Biochemist: The target is large ribosomal subunit protein uL16c from Barbarea verna.

Target sequence: MLSPKRTRFRKQHRGRLKGISSRGNRICFGRYALQTLEPAWITSRQIEAGRRAMTRNVRRGGKIWVRIFPDKPVTVRPAETRMGSGKGSPEYWVAVVKPGKILYEMGGVPENIARKAISIAASKMPIKTQFIISE

Starting binder: PDKVYSIKVPDPDFGDGELIEIQLVLSPDDFSPSVYENLDDPETFKKNVEIFAEMFKGLSEEELKELVRKMFEFLKENQ

Predicted starting complex, target first:
Amino acid sequence: MLSPKRTRFRKQHRGRLKGISSRGNRICFGRYALQTLEPAWITSRQIEAGRRAMTRNVRRGGKIWVRIFPDKPVTVRPAETRMGSGKGSPEYWVAVVKPGKILYEMGGVPENIARKAISIAASKMPIKTQFIISE
Amino acid sequence: PDKVYSIKVPDPDFGDGELIEIQLVLSPDDFSPSVYENLDDPETFKKNVEIFAEMFKGLSEEELKELVRKMFEFLKENQ
């Protein structure tokens, strides 16, 4: 339930609680998060860059959850001739995200520190994102 | 149901090999069908070791392979 009176947590997804449900668009672990506003392919290097920015700004004081995994290989070679499906390495890996995807969560630090760390991580992303707080 | 895996890695930004703890959240819905179709394929395993190596620089090859094995076991349980 995403209304102005909505409290925190992974509130009710009645039918989805009995089946597989994606919780990837809501804060589940920490107090603060980075959420996408646009769809994108986010590379593994971009994901690492954001994570490093966050750890550098909180060091050992906080906890960081990475909620995205770049399981899609991308090659740039034209596929004119198949040369063996396992032969070539992909050029890079990406995560396909939709608007609303939570990329990272953070907890165990004051809001001012979390906001700074997450804003730097946001600068590493190829798309617009927003900082959100678990109510 | 998501799985959270805690990983301790050296971070080059710290400069002295200090370990940091990162929580990797694996969600079954975040993986493509091709990963699920190839959980027994050695090439798919190798590709995922490469992904973990890029995301968690500083882990040994044995540590990376163990993470991928745990991920594949988790995904098999959620097919």
């Amino acid at each position: 339930m995403l209304s102005p009176k909505r409290t925190r947590f992974r509130k009710q997804h009645r039918g989805r609680l009995k089946g597989i449900s994606s919780r990837g668009n809501r804060i589940c672990f920490g107090r603060y998060a980075l959420q996408t506003l646009e769809p994108a392919w986010i590379t593994s290097r971009q994901i690492e860059a954001g994570r490093r920015a966050m750890t550098r700004n909180v060091r050992r004081g906080g906890k960081i959850w990475v909620r995205i995994f770049p399981d899609k290989p991308v090659t740039v070679r034209p596929a004119e001739t198949r040369m063996g499906s396992g032969k070539g390495s992909p050029e890079y890996w990406v995560a396909v995200v939709k608007p609303g995807k939570i990329l990272y969560e953070m907890g165990g630090v004051p809001e001012n520190i979390a906001r700074k760390a997450i804003s730097i991580a946001a600068s590493k992303m190829p798309i617009k994102t927003q900082f959100i707080i678990s109510e | 149901p998501d799985k959270v895996y805690s990983i301790k890695v050296p971070d080059p930004d710290f400069g002295d090999g200090e370990l940091i703890e990162i929580q990797l959240v694996l969600s079954p819905d975040d993986f493509s069908p091709s990963v699920y179709e190839n959980l027994d394929d050695p090439e798919t395993f190798k590709k995922n070791v490469e992904i973990f190596a890029e995301m968690f620089k500083g882990l040994s090859e044995e540590e990376l392979k163990e993470l991928v094995r745990k991920m594949f076991e988790f995904l098999k349980e959620n097919q």

Structural biologist: Every structure and binding outcome here is computed, not measured.

Biochemist: Would the I22V/L26I/I51V variant be predicted to bind less well than the starting design?

Structural biologist: No, about as well, so the start remains the incumbent. Binder V22 still meets target R51, and I26 newly reaches target F69. V51, one carbon shorter than isoleucine, keeps its hydrophobic seat on target F69, P70 and W93.

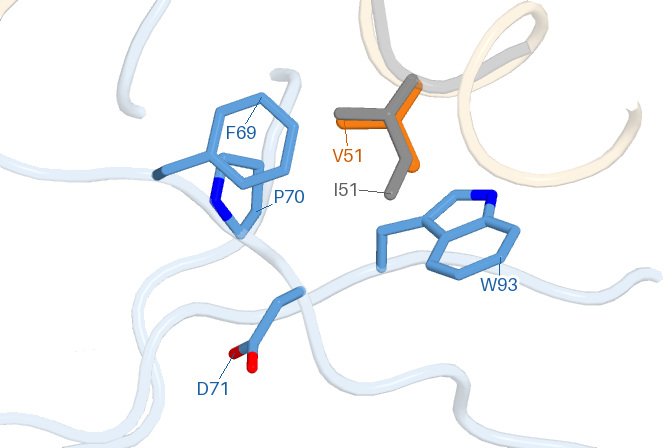
I51V beside target F69, P70 and W93, with the old side chain gray, the new one orange and target residues blue. Dashes in these pictures mark polar contacts in a single prediction; a bond that most other predictions lack is treated as absent in the text.

Biochemist: How does P12R/K47E/I51F/M55F compare with the incumbent in predicted affinity?

Structural biologist: It falls far short. Binder E47 loses target W93, and both new phenylalanines lose target F69, lying against target S44 instead. The rings may be too bulky here, though four simultaneous replacements blur the cause.

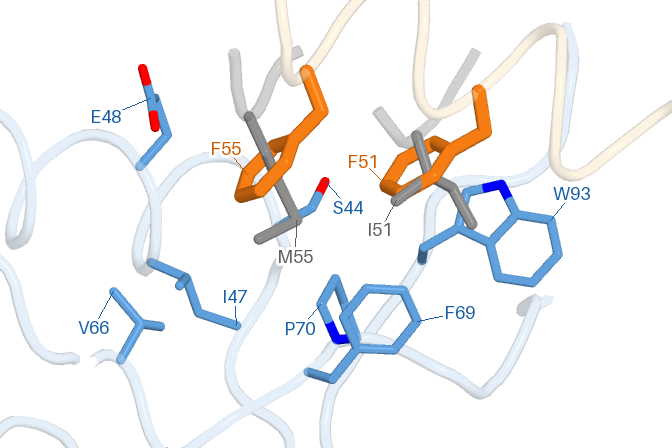
M55F and I51F with target S44, E48, F69 and W93.

Biochemist: Is F14V/V25D/K47L predicted to be worse at binding?

Structural biologist: Yes, far worse, with no reliable placement on the target. Binder V25 normally nestles among target F29, W65 and R67, and burying a charge beside those rings is probably costly.

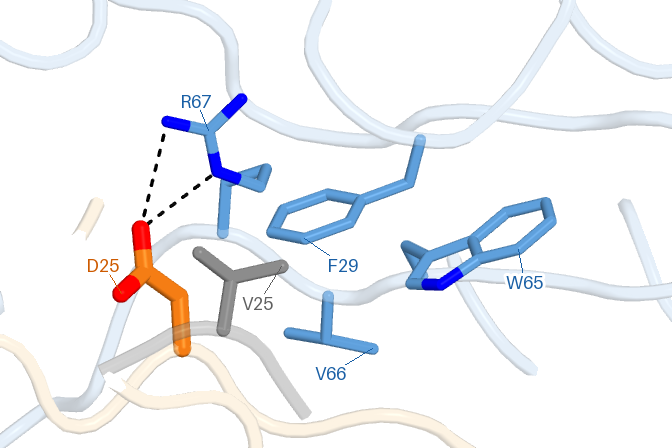
V25D with target F29, W65 and R67.

Biochemist: Would D13Q/I22Q/V25W/F31M be expected to bind less well?

Structural biologist: Yes, much less well, and again the binding geometry is uncertain. The binder gives up D13's charge, which pairs with target R52 and R56, and tryptophan may overfill V25's site.

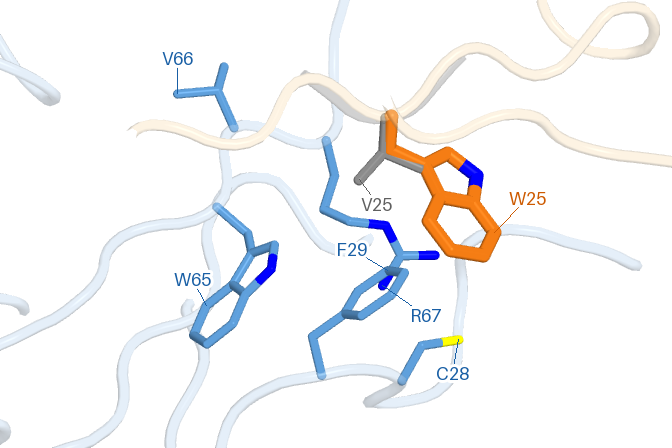
V25W with target F29, W65 and R67.

Biochemist: How does the modelled affinity of D11W/D29H/F31V/N48S compare?

Structural biologist: It falls short, and the binder shifts. W11 trades a salt bridge to target R51 for contact with target V58, R59 and R60. Binder V31 no longer reaches target F69, nor do I51 and M55.

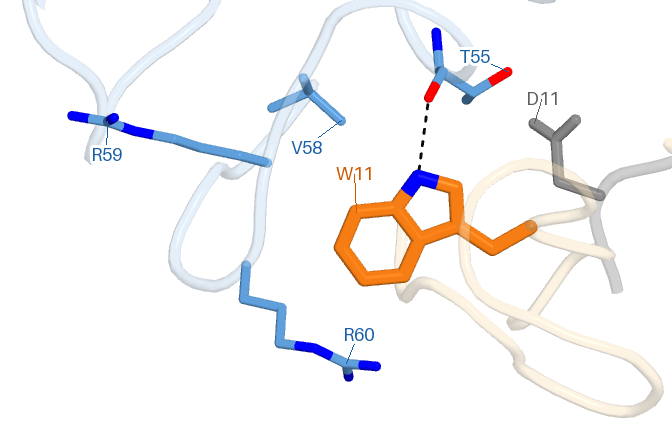
D11W with target T55, V58, R59 and R60, the old binder overlaid on the new pose.

Biochemist: Is E18K/L24V/F52N a worse binder in the predictions?

Structural biologist: Yes, far worse. Reversing binder E18's charge removes salt bridges to target R59 and R60, and V24 only grazes target V66. Binder N52 hydrogen-bonds to the backbone of target P70 but abandons target F69, plausibly a poor exchange.

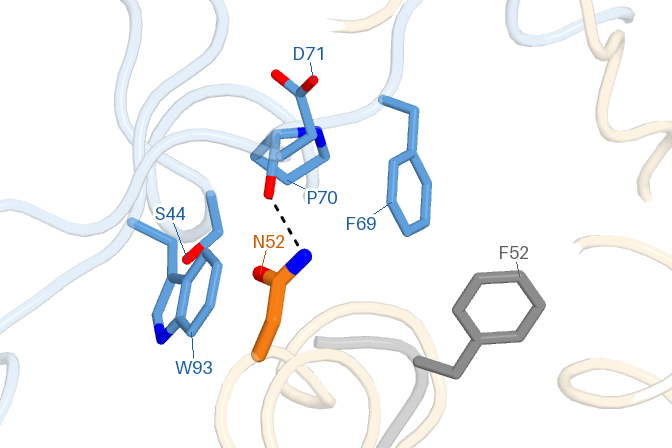
F52N with target F69, P70 and W93, the old binder overlaid on the new pose.

Biochemist: Would F31Y/E54Y/M55L be predicted to bind less well?

Structural biologist: Yes, much less well. Binder Y31 and L55 keep their predecessors' partners, while hydrogen bonds from binder positions 54 and 32 to target S44 and D71 disappear. Those modest changes hardly explain so large a drop.

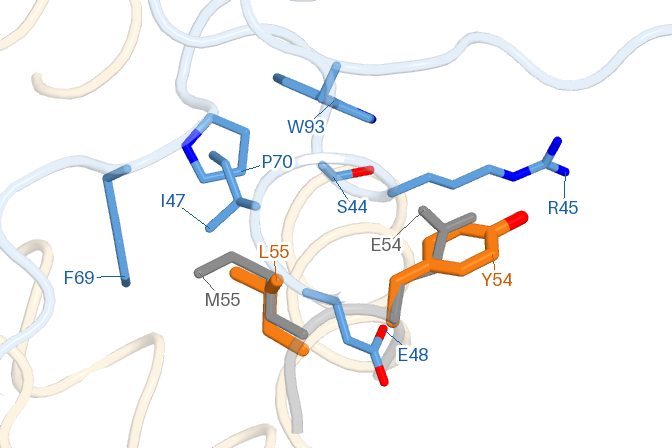
M55L and E54Y with target S44, I47, F69 and P70.

Biochemist: Where does P1M/D29H/S32R stand in predicted affinity?

Structural biologist: It closely matches the incumbent, which stays. Binder H29 gains a hydrogen bond to target S22, and R32 a salt bridge to target D71. Such polar contacts may add little because water competes for them.

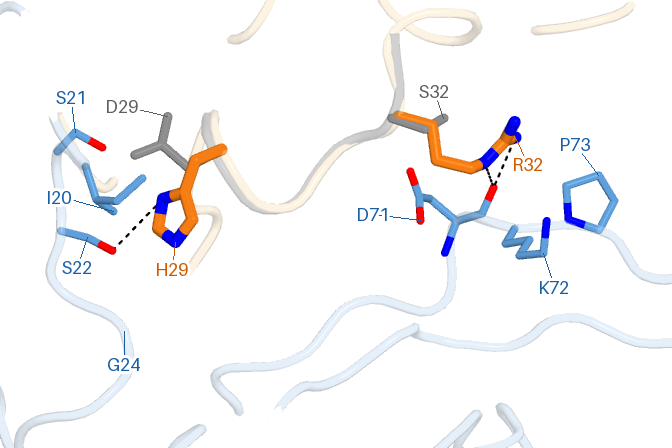
S32R and D29H with target S22, D71 and K72.

Biochemist: Is P12L/L26I/S27N/K47R computed to be worse at binding?

Structural biologist: No, it's better, and becomes the incumbent. Binder L12 rests against target R52, I26 reaches target F69, and R47 keeps target W93 despite approaching positive target K87. Extra nonpolar contact may help, but L26I also appears in the neutral first step, so it cannot claim the credit.

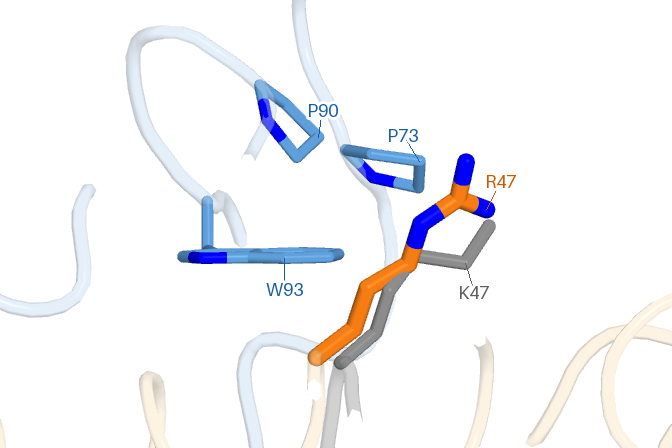
K47R with target P73, P90 and W93.

Biochemist: Would Q23F/N48M/I51V be expected to bind less well than this new incumbent?

Structural biologist: No, it would bind better, and all three replacements carry forward. Binder F23 preserves the strand's backbone hydrogen bonds to target I64 and V66 while setting a ring against target K63 and W65. Binder M48 touches target F69, D71 and W93, where asparagine only brushes F69, and V51 keeps its partners. Fuller coverage of the target's aromatic residues is a plausible reason.

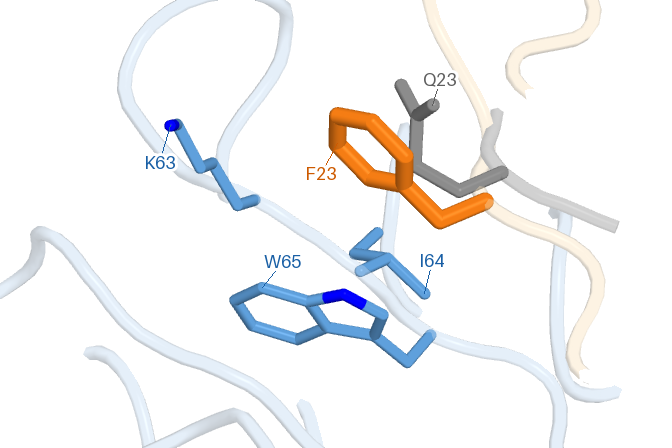
Q23F with target K63, I64 and W65.

Biochemist: How does F14L/F23Y/V25H/E54Q compare in predicted affinity?

Structural biologist: It falls far short. The strand's backbone bonds survive, but binder H25 loses target W65, L14 loses target R56 and R59, and M48 leaves target D71 and W93. Backbone pairing alone seems insufficient.

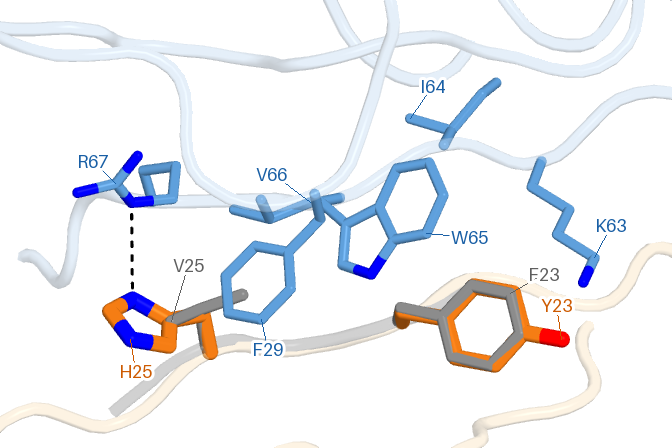
F23Y and V25H with target F29, K63, W65 and R67.

Biochemist: Is L12F/D16K/F31W/M48L predicted to bind worse?

Structural biologist: Yes, far worse. Binder K16 forfeits a salt bridge to target R60, putting a positive charge in a loop that faces arginines. L48 loses target D71, and although W31 keeps its partners, binder I26 and M71 both leave target F69.

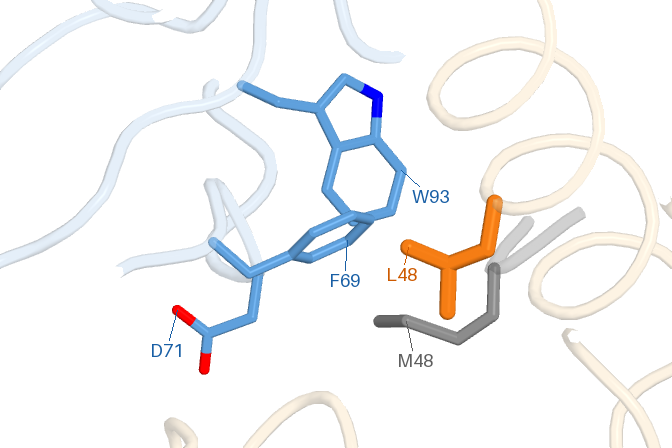
M48L with target F69, D71 and W93.

Biochemist: Would L24R/V51L/F56A bind less well in the model?

Structural biologist: Yes, less well, with a shifted pose. Binder R24 exchanges hydrophobic contact with target V66 and F69 for a salt bridge to target E48, and lands near the like charge of target R51. Binder L51 keeps its partners, while A56 touches nothing consistently.

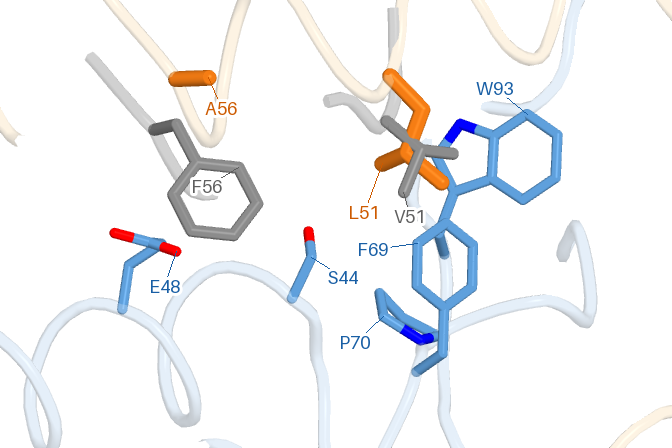
V51L and F56A with target E48, F69, P70 and W93.

Biochemist: How does the expected affinity of I22T/P33S/T44F/E50N compare?

Structural biologist: It outperforms the incumbent and takes its place. The replacements themselves do little directly: binder T22 lightly touches target R51, T55, I64 and V66, F44 grazes target W93, and S33 and N50 make no lasting contact. Elsewhere, binder R47 gains a salt bridge to target E91, while F56 and K57 meet target R51 and E48. The benefit may therefore be indirect.

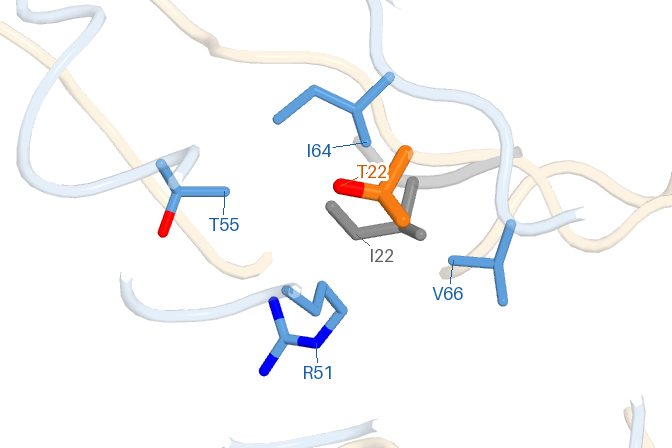
I22T with target R51, T55, I64 and V66.

Biochemist: Is D16E/I20Q/F31L/F52L worse at binding, as predicted?

Structural biologist: Yes, worse. Binder E16 loses the salt bridge to target R59 despite keeping its charge. Q20 hydrogen-bonds to the backbone of target T55 and V58 but gives up target I64, and L31 loses target F69. The new polar bonds apparently don't repay those losses.

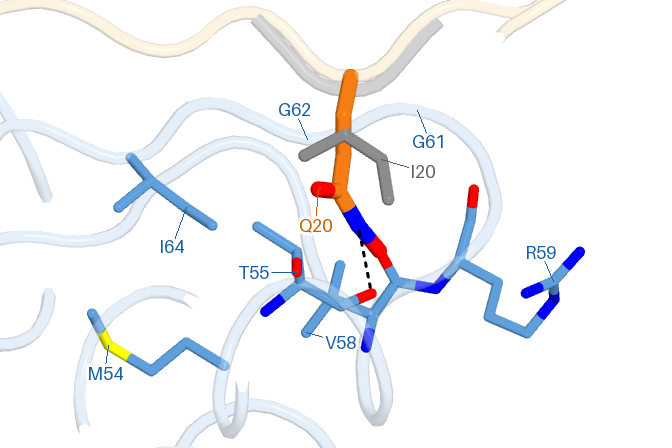
I20Q with target T55, V58, G61 and I64.

Biochemist: Would D16N/F23L/L24T/V25S be predicted to bind less well?

Structural biologist: Yes, much less well. The strand stays paired, but binder T24 loses target F69 and S25 loses target W65, suggesting that small polar side chains cover this surface poorly. Binder N16 also drops the salt bridge to target R59.

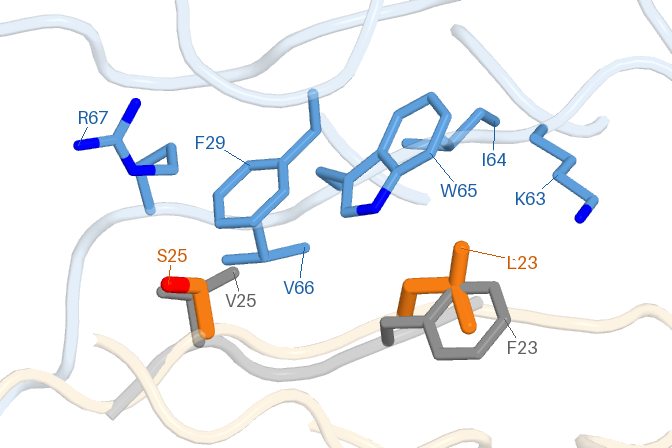
F23L and V25S with target F29, K63, W65 and R67.

Biochemist: Which design is best overall?

Structural biologist: The one combining P12L/L26I/S27N/K47R, Q23F/N48M/I51V and I22T/P33S/T44F/E50N. It is predicted to bind far better than the start, with a confidently modelled interface.

Final binder: PDKVYSIKVPDLDFGDGELIETFLVINPDDFSSSVYENLDDPEFFKRMVNVFAEMFKGLSEEELKELVRKMFEFLKENQ

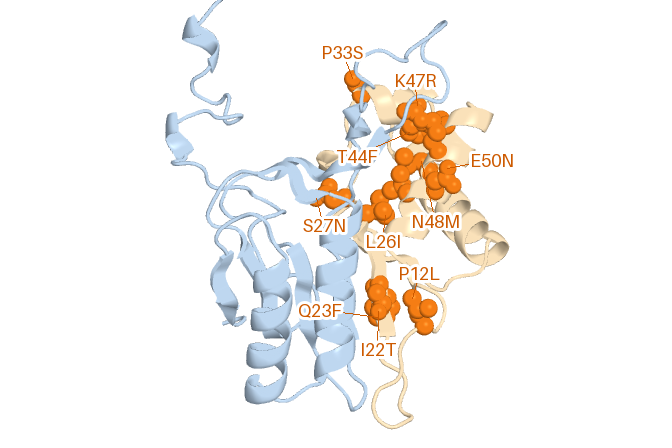
The whole final complex, with the target pale blue, the binder pale orange and side chains that differ from the start as orange spheres.

Biochemist: What does this target want from a binder?

Structural biologist: The predictions favor a binder strand, positions 21 to 25, paired with the backbone of target G62, I64 and V66 and carrying hydrophobic side chains: F23, L24 and V25. They also favor nonpolar cover for target F69, P70 and W93, supplied by binder F31, M48, V51, F52 and M55. Around this, acidic binder residues D13, D16, E18, D30 and E54 face target arginines and K101, while binder R47 pairs with target E91.

The predictions disfavor lysine at binder positions 16 and 18, polar or smaller residues at 24, and rings at 51 and 55. Every step replacing binder V25 or F31 also loses ground, so both are best kept. Since replacements always come in groups, these preferences for individual positions remain inferences.